The site on this DUF3768 domain-containing protein posed a mixed chemical problem. It offered the edge of a β-strand, whose backbone could take hydrogen-bonding partners, among hydrophobic side chains flanked by arginines. A binder had to cover the greasy surface while accommodating the polar groups around it.

The target had this sequence: MNRNDSNCGHTREQNINNNGVNIETELPAGEEQQTKARIRELNDRLRKAGRGGIVLMTNGIAALGLERVNAVFAAIAQFDAFSPDNDPWGEHDCASLELDGIRILWKIDYYDRDRQFHSPDPSDPKVTVRILTVMRSDEY

The starting design was a minibinder of 72 residues: MTREEFAEILKKLLEEAEEEGAEYITVVIKAKDGTLYYIGPIYNEEDLIEFLEDYEDSIPEFTDDYTVILLN

Here is the predicted structure of the unmutated complex.
């Protein structure tokens, strides 16, 4: 059973740069790095402030009760333990955390404005509907 | 409910929260398709305006089933 052990639904499992010679020369502050930084900023804004997108929860989260729901969202907003292991693309688009023995997963998906297809440019809010969903890890 | 009805509900809730000394509102509301929305935190009218702009193209049909979270 493939339950997204490490990358929250990202499919390309190989992101490893060859640190030898050519990869280091290809990673100055370029358009790809600026685009990823912009996506990260938009995702952080949604996660931390609830702005720039839509925030949803599952019934499993709602069943925890309002006080714990509020604590879950506060913990998600304050989360900063991203690393190459859990956030290999640097987009801050998903992670898991534990609160009171409950394993919580959150993820951000990018849709086009009609919400029918993937966004044509996730760094551009004018063409993106950004959706954060919070769930228990066993619902994923 | 309509976008205008939703905006008026949020505005009223924000005014009530201010009267009670709360710093912000957060609302959990269910759409008619069963999806649960977490809306907020909304600290002031400027936040409310920006929040409604975020939903401009994506406002679902909400039920009357909502709960307000007020924090001091």
């Amino acid at each position: 059973m493939n339950r997204n052990d490490s990358n929250c639904g990202h499919t390309r499992e190989q992101n490893i740069n060859n640190n030898g010679v050519n990869i280091e020369t290809e990673l100055p502050a370029g358009e790809e790095q600026q685009t990823k930084a912009r996506i990260r900023e938009l995702n952080d804004r949604l996660r931390k402030a609830g702005r720039g997108g839509i925030v949803l929860m599952t019934n499993g989260i709602a069943a925890l009760g309002l006080e714990r729901v509020n604590a879950v969202f506060a913990a998600i907003a304050q989360f900063d333990a991203f690393s190459p292991d859990n956030d290999p693309w640097g987009e801050h688009d998903c992670a898991s955390l534990e609160l009171d023995g409950i394993r919580i997963l959150w993820k951000i998906d990018y849709y086009d404005r009609d919400r029918q297809f993937h966004s044509p440019d996730p760094s551009d809010p004018k063409v993106t509907v950004r959706i954060l969903t919070v769930m228990r890890s066993d619902e994923y | 409910m309509t976008r205008e009805e939703f905006a008026e509900i949020l505005k009223k809730l924000l005014e009530e929260a201010e009267e009670e000394g709360a710093e912000y509102i957060t609302v959990v509301i269910k759409a008619k398709d069963g999806t649960l929305y977490y809306i907020g935190p909304i600290y002031n009218e400027e936040d409310l305006i920006e929040f409604l702009e975020d939903y401009e193209d994506s406002i679902p049909e909400f039920t009357d089933d909502y709960t307000v979270i007020l924090l001091n």

All structures described here were computed models of the two proteins together, and all outcomes were predicted from them rather than measured.

In the starting model, the binder's second strand paired with the target's, Leu36 and Tyr38 making backbone hydrogen bonds to target Met57 and Val55, respectively. Between them, Tyr37 lay against target Ile54 and Leu56. Acidic residues on the binder's second helix formed salt bridges with target Arg45 and Arg51. Each variant was made from, and compared with, the best design so far, called the template.

The first variant combined p.Tyr24Met with p.Ser58Asp and was predicted to be harmless. Binder position 24, in the first strand, had no lasting contact with the target as either residue. Loop residue Ser58 grazed target Ile54, Arg115 and Val129, whereas aspartate grazed Arg113 and Arg115. The added negative charge formed no steady salt bridge, and the template was kept.

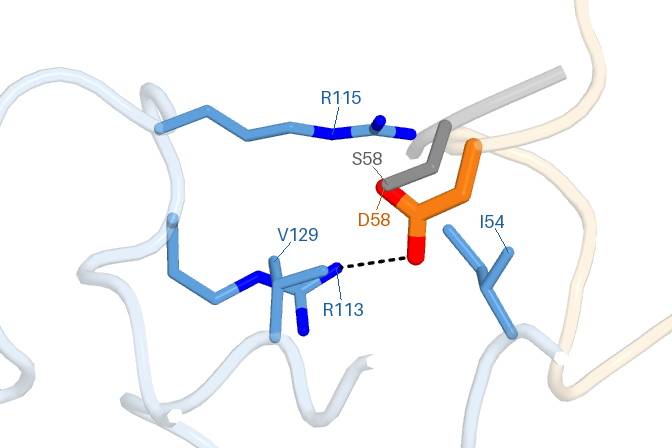
The p.Ser58Asp mutation is shown with the old side chain in gray, the new one in orange, and target Ile54, Arg113, Arg115 and Val129 in blue. Each close-up shows one of several predicted models, with close polar atoms joined by dashes; some don't hold up in repeat predictions, and the text doesn't count them.

With p.Tyr55Phe, the design ranked level with the template, which stayed in place. Tyr55, in the binder's second helix, had rested against target Ile54. Phenylalanine, lacking only the hydroxyl, made no steady contact, so that packing appeared dispensable in this setting.

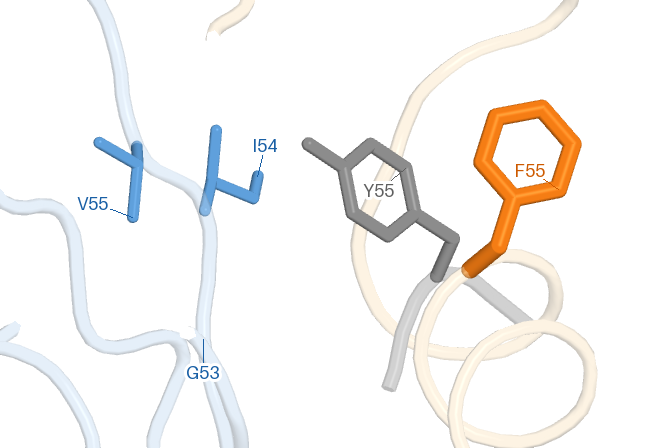
The p.Tyr55Phe mutation is shown beside target Gly53, Ile54 and Val55.

A variant carrying p.Tyr37Gln and p.Ile69Arg ranked lower and was set aside. Glutamine kept the tyrosine's contact with target Leu56 but lost Ile54, while arginine, in the binder's third strand, lay against target Leu66 as isoleucine had. Binder Tyr38 also lost its packing with target Met57. New polar contacts to target Asn70 and Arg45 apparently did not make up for the lost hydrophobic cover, although neither mutation could be blamed separately.

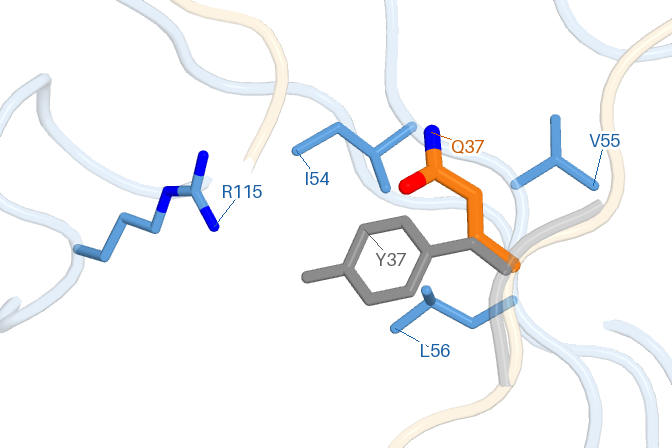
The p.Tyr37Gln mutation is shown with target Ile54, Val55, Leu56 and Arg115.

The mutation p.Tyr38Ser was predicted to be tolerated, leaving the template unchanged. Serine gave up the ring's contacts with target Met57 and Val69 but still touched Val55 and Phe73, and binder Ile69 gained a contact with target Asn70. The backbone hydrogen bond to Val55 survived. Because strand pairing uses main-chain atoms, this position probably depended little on side-chain bulk.

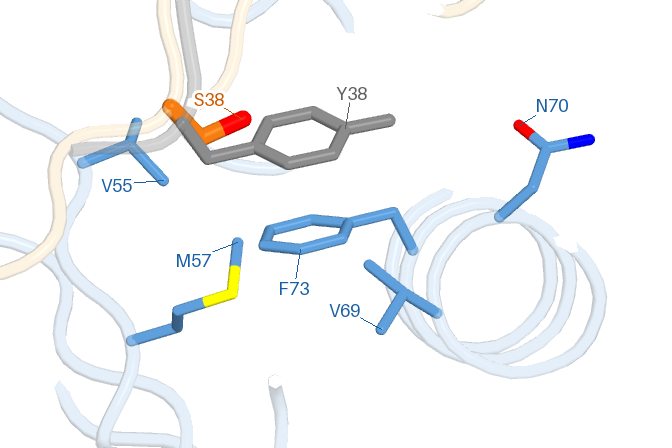
Target Val55, Met57, Val69, Asn70 and Phe73 are drawn around p.Tyr38Ser.

Together, p.Phe51Thr and p.Glu61Asp were computed to be favorable, and both entered the template. Phe51, in the binder's second helix, had made no steady target contact, but threonine hydrogen-bonded to target Arg51, and neighboring binder Glu50 now packed against that arginine too. Loop position 61 stayed out of the interface. A small hydroxyl-bearing residue beside a guanidinium group was the likelier source of the gain, though it was not tested alone.

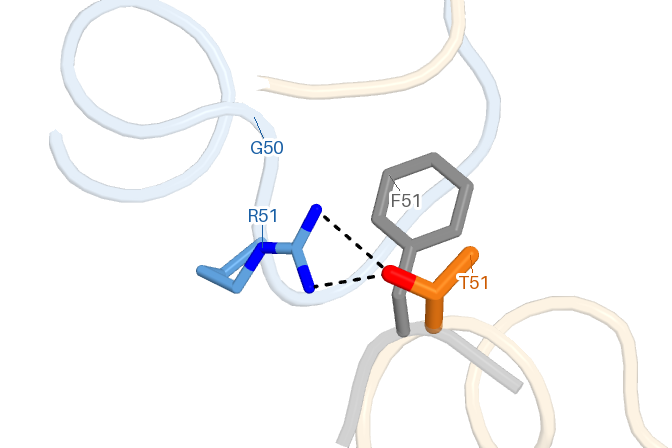
The p.Phe51Thr mutation is shown near target Gly50 and Arg51.

Introducing p.Asp33Ser left the ranking essentially unchanged, and it was not carried forward. Neither side chain engaged the target from this binder loop, consistent with a charge that mattered little to the interface.

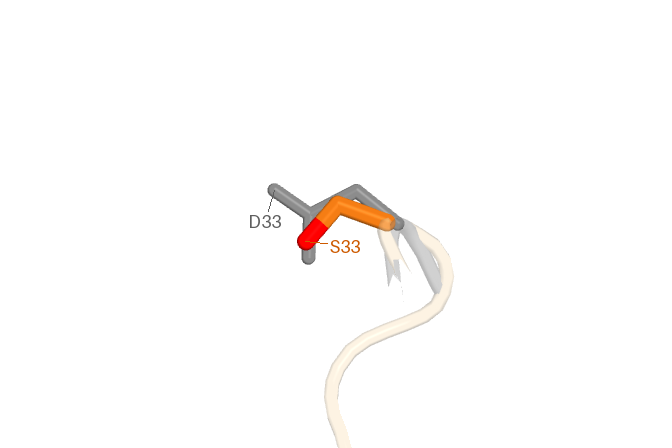
The p.Asp33Ser mutation is shown with no target residue near enough to draw.

The p.Tyr38Lys variant was predicted to be harmless, and the template was retained. Like serine, lysine preserved the backbone bond to target Val55 and the packing with Val55 and Phe73, while losing Met57 and Val69. That two such different residues could replace tyrosine strengthened the inference that the backbone mattered most here.

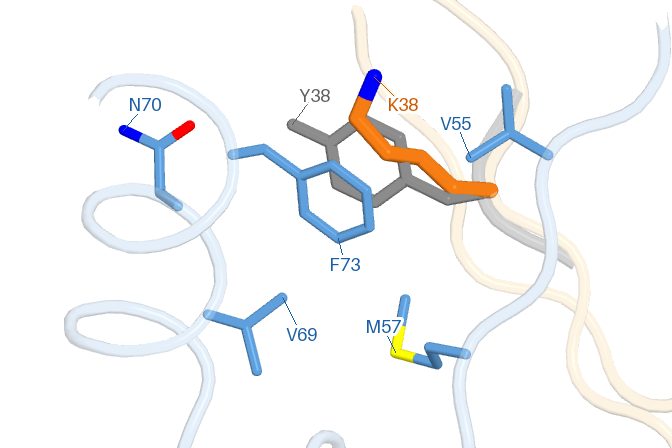
The p.Tyr38Lys mutation is shown among target Val55, Met57, Val69, Asn70 and Phe73.

The mutation p.Tyr37Glu was predicted to be severely damaging and was dropped. Glutamate touched target Leu56 but no longer Ile54, and binder Thr35 also lost its contact with Leu56, although Tyr38 gained a hydrogen bond to target Asn70. A carboxylate is costly to remove from water, and it probably made a poor cover for these hydrophobic side chains.

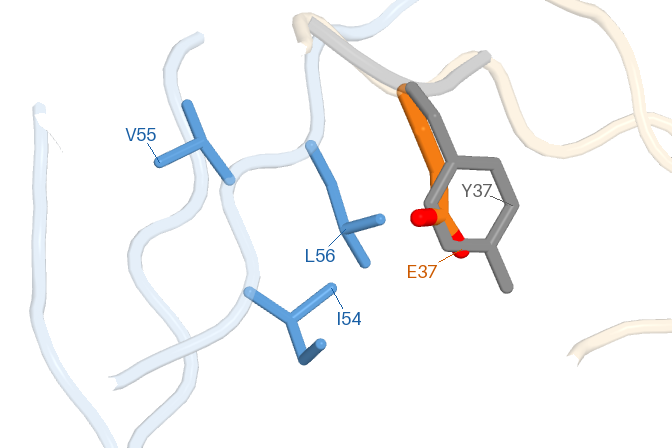
Target Ile54, Val55 and Leu56 are drawn beside p.Tyr37Glu.

At the same position, p.Tyr37Val ranked far lower than the template and was also dropped. Valine likewise kept target Leu56 and lost Ile54. Elsewhere, binder Tyr38 parted from target Met57, and binder Glu56 from target Arg113. Since valine is nonpolar and well suited to strands, those properties seemed insufficient. Glutamine, glutamate and valine all failed to span Ile54 and Leu56, suggesting that the breadth of the aromatic ring was important.

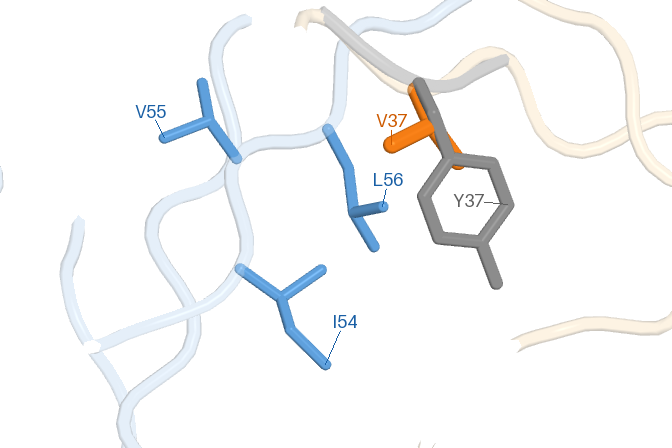
The p.Tyr37Val mutation is shown with target Ile54, Val55 and Leu56.

Pairing p.Thr35Tyr with p.Pro41Ile was computed to be unfavorable, so neither was kept. Tyrosine met only target Leu56, as threonine had, and isoleucine lost the loop proline's glancing contacts with target Ala49 and Arg51. Binder Asp54 traded its packing against target Gly52 for packing and a salt bridge with Arg51, while binder Glu50 lost its bridge to target Arg45. This rearrangement may have been costly, but it could not be assigned to either mutation.

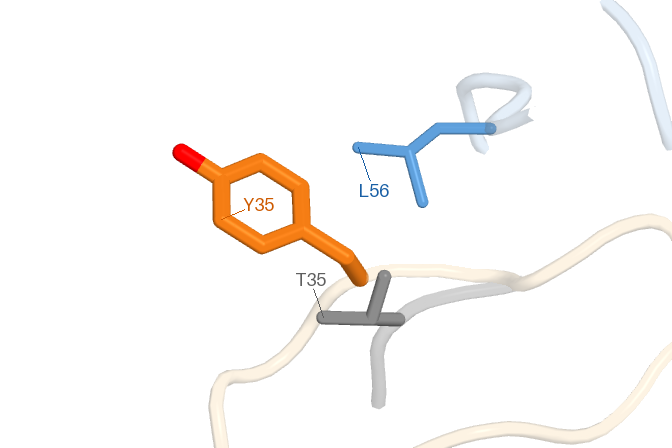
The p.Thr35Tyr mutation is shown next to target Leu56.

On its own, p.Pro41Lys was predicted to be harmful, and the template stood. Where proline had brushed target Ala49 and Arg51, lysine lay against Asn70, and the binder shifted on the target. Despite new contacts from binder Tyr38 and Asp54, the salt bridges to target Arg45 and Arg113 disappeared. Both variants lacking Pro41 had ranked lower, so its restricted backbone may have helped to position the binder.

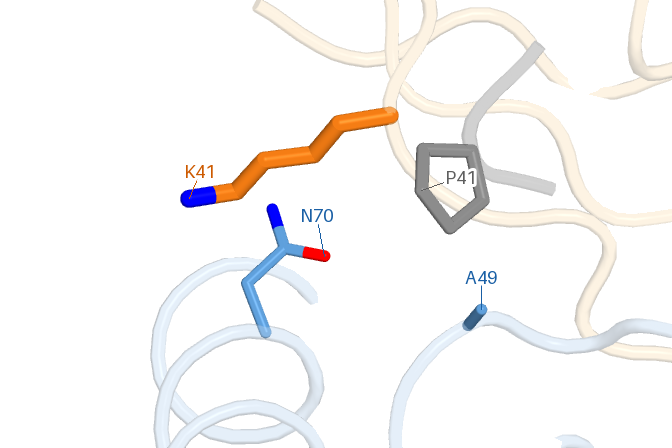
Target Ala49 and Asn70 are drawn with p.Pro41Lys.

The p.Asp64Gly variant ranked higher and became the template. This binder loop position had no steady target contact before or after, so local contacts did not explain the result. Farther away, binder Tyr38 gained a hydrogen bond to target Asn70 while losing Met57, binder Tyr55 bonded to the backbone of target Val55, and binder Asp57 replaced Glu56 as the partner of target Arg113. Glycine allows backbone angles that other residues disfavor and may have relaxed the loop.

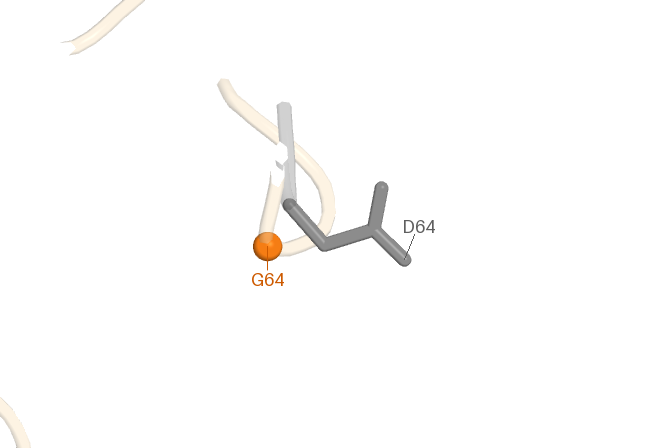
The p.Asp64Gly mutation is shown without target residues, none being close enough to draw.

The combination of p.Ile42Asp and p.Asp54Thr was computed to be strongly unfavorable and was discarded. In the template, binder Ile42 only grazed target Arg51, while binder Asp54 packed against target Gly52 and hydrogen-bonded to its backbone. The variant could not be placed reliably on the target, so its contacts were unknown. Losing that bond, or putting a charge at a hydrophobic position that might support the binder's fold, could have been responsible.

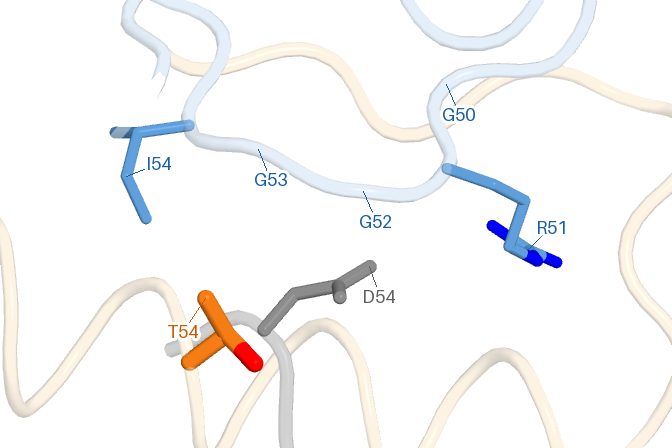
The p.Asp54Thr mutation is shown with the variant laid onto the template's pose, near target Gly50, Arg51, Gly52, Gly53 and Ile54.

The mutation p.Ile69Ser was predicted to be advantageous and was added to the template. Isoleucine had packed against Leu66 and Asn70 on a target helix, whereas serine hydrogen-bonded to Asn70. Binder Thr26 gained a hydrogen bond to the same asparagine, and Tyr38 settled against it. An amide both donates and accepts hydrogen bonds, and a small polar neighbor probably suited it while leaving room for other partners.

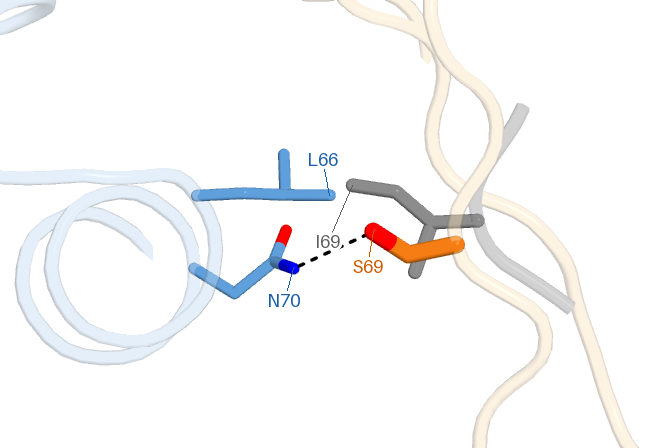
The p.Ile69Ser mutation is shown beside target Leu66 and Asn70.

With p.Ile42Ala and p.Asp57Thr, the design ranked much lower and was not retained. Alanine lost the slight contact with target Arg51, and threonine lost the salt bridge to target Arg113. Arg51 exchanged its hydrogen bond with binder Thr51 for salt bridges with Asp47 and Glu50, and binder Tyr38 no longer packed against target Asn70. Both variants altering Ile42 had fared very poorly, hinting at a structural role, but each contained a second mutation.

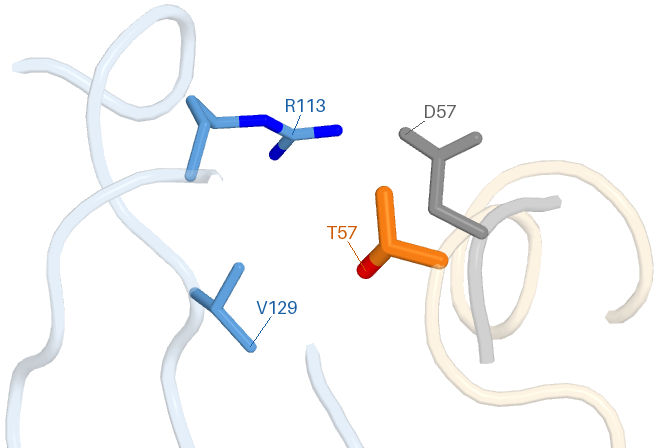
Target Arg113 and Val129 are drawn near p.Asp57Thr.

The pair p.Glu50Gln and p.Asp57Asn was predicted to be tolerated, without displacing the template. Glutamine still lay against target Arg51 and asparagine grazed Arg113, but the salt bridges to Arg45 and Arg113 were gone, as were hydrogen bonds from binder Thr51 and Ser58. Binder Asp47 gained packing and a salt bridge with Arg51, perhaps in compensation. The Arg113 bridge thus seemed dispensable, which cast more suspicion on p.Ile42Ala in the preceding variant.

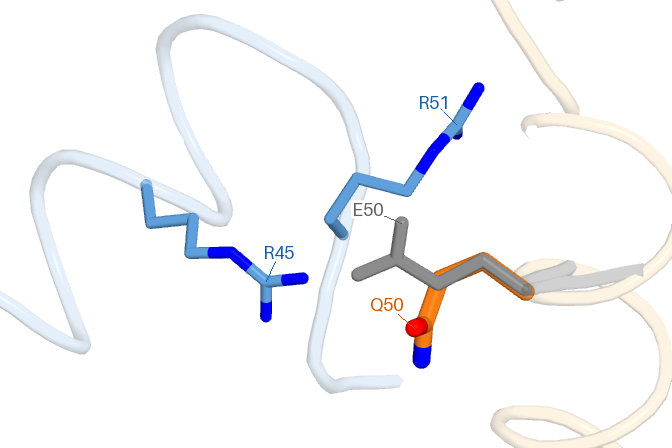
The p.Glu50Gln mutation is shown with target Arg45 and Arg51.

The best design overall carried p.Phe51Thr, p.Glu61Asp, p.Asp64Gly and p.Ile69Ser. It ranked far higher than the start, and its interface was modeled with confidence.

Its sequence was: MTREEFAEILKKLLEEAEEEGAEYITVVIKAKDGTLYYIGPIYNEEDLIETLEDYEDSIPDFTGDYTVSLLN

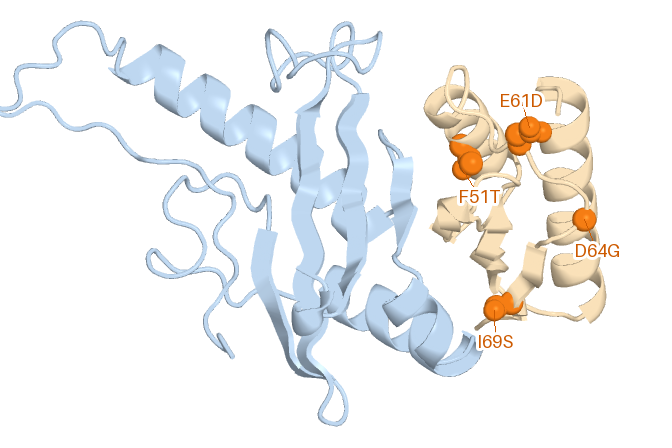
The whole final complex is shown with the target in pale blue, the binder in pale orange, and side chains that differ from the start as orange spheres.

For this target, the predictions favored a binder strand paired through the backbones of positions 36 and 38, with a broad aromatic side chain at 37 covering target Ile54 and Leu56. Position 38 accepted quite different side chains. Around that center, they favored small hydroxyl-bearing residues, namely serine at 69 facing target Asn70 and, less certainly, threonine at 51 facing target Arg51, along with glycine in the loop at 64. The salt bridges from binder positions 50 and 57 appeared replaceable. The predictions argued against small or polar replacements for binder Tyr37 and against replacing Pro41, and they suggested caution at Ile42 and Asp54, whose separate contributions remained unresolved.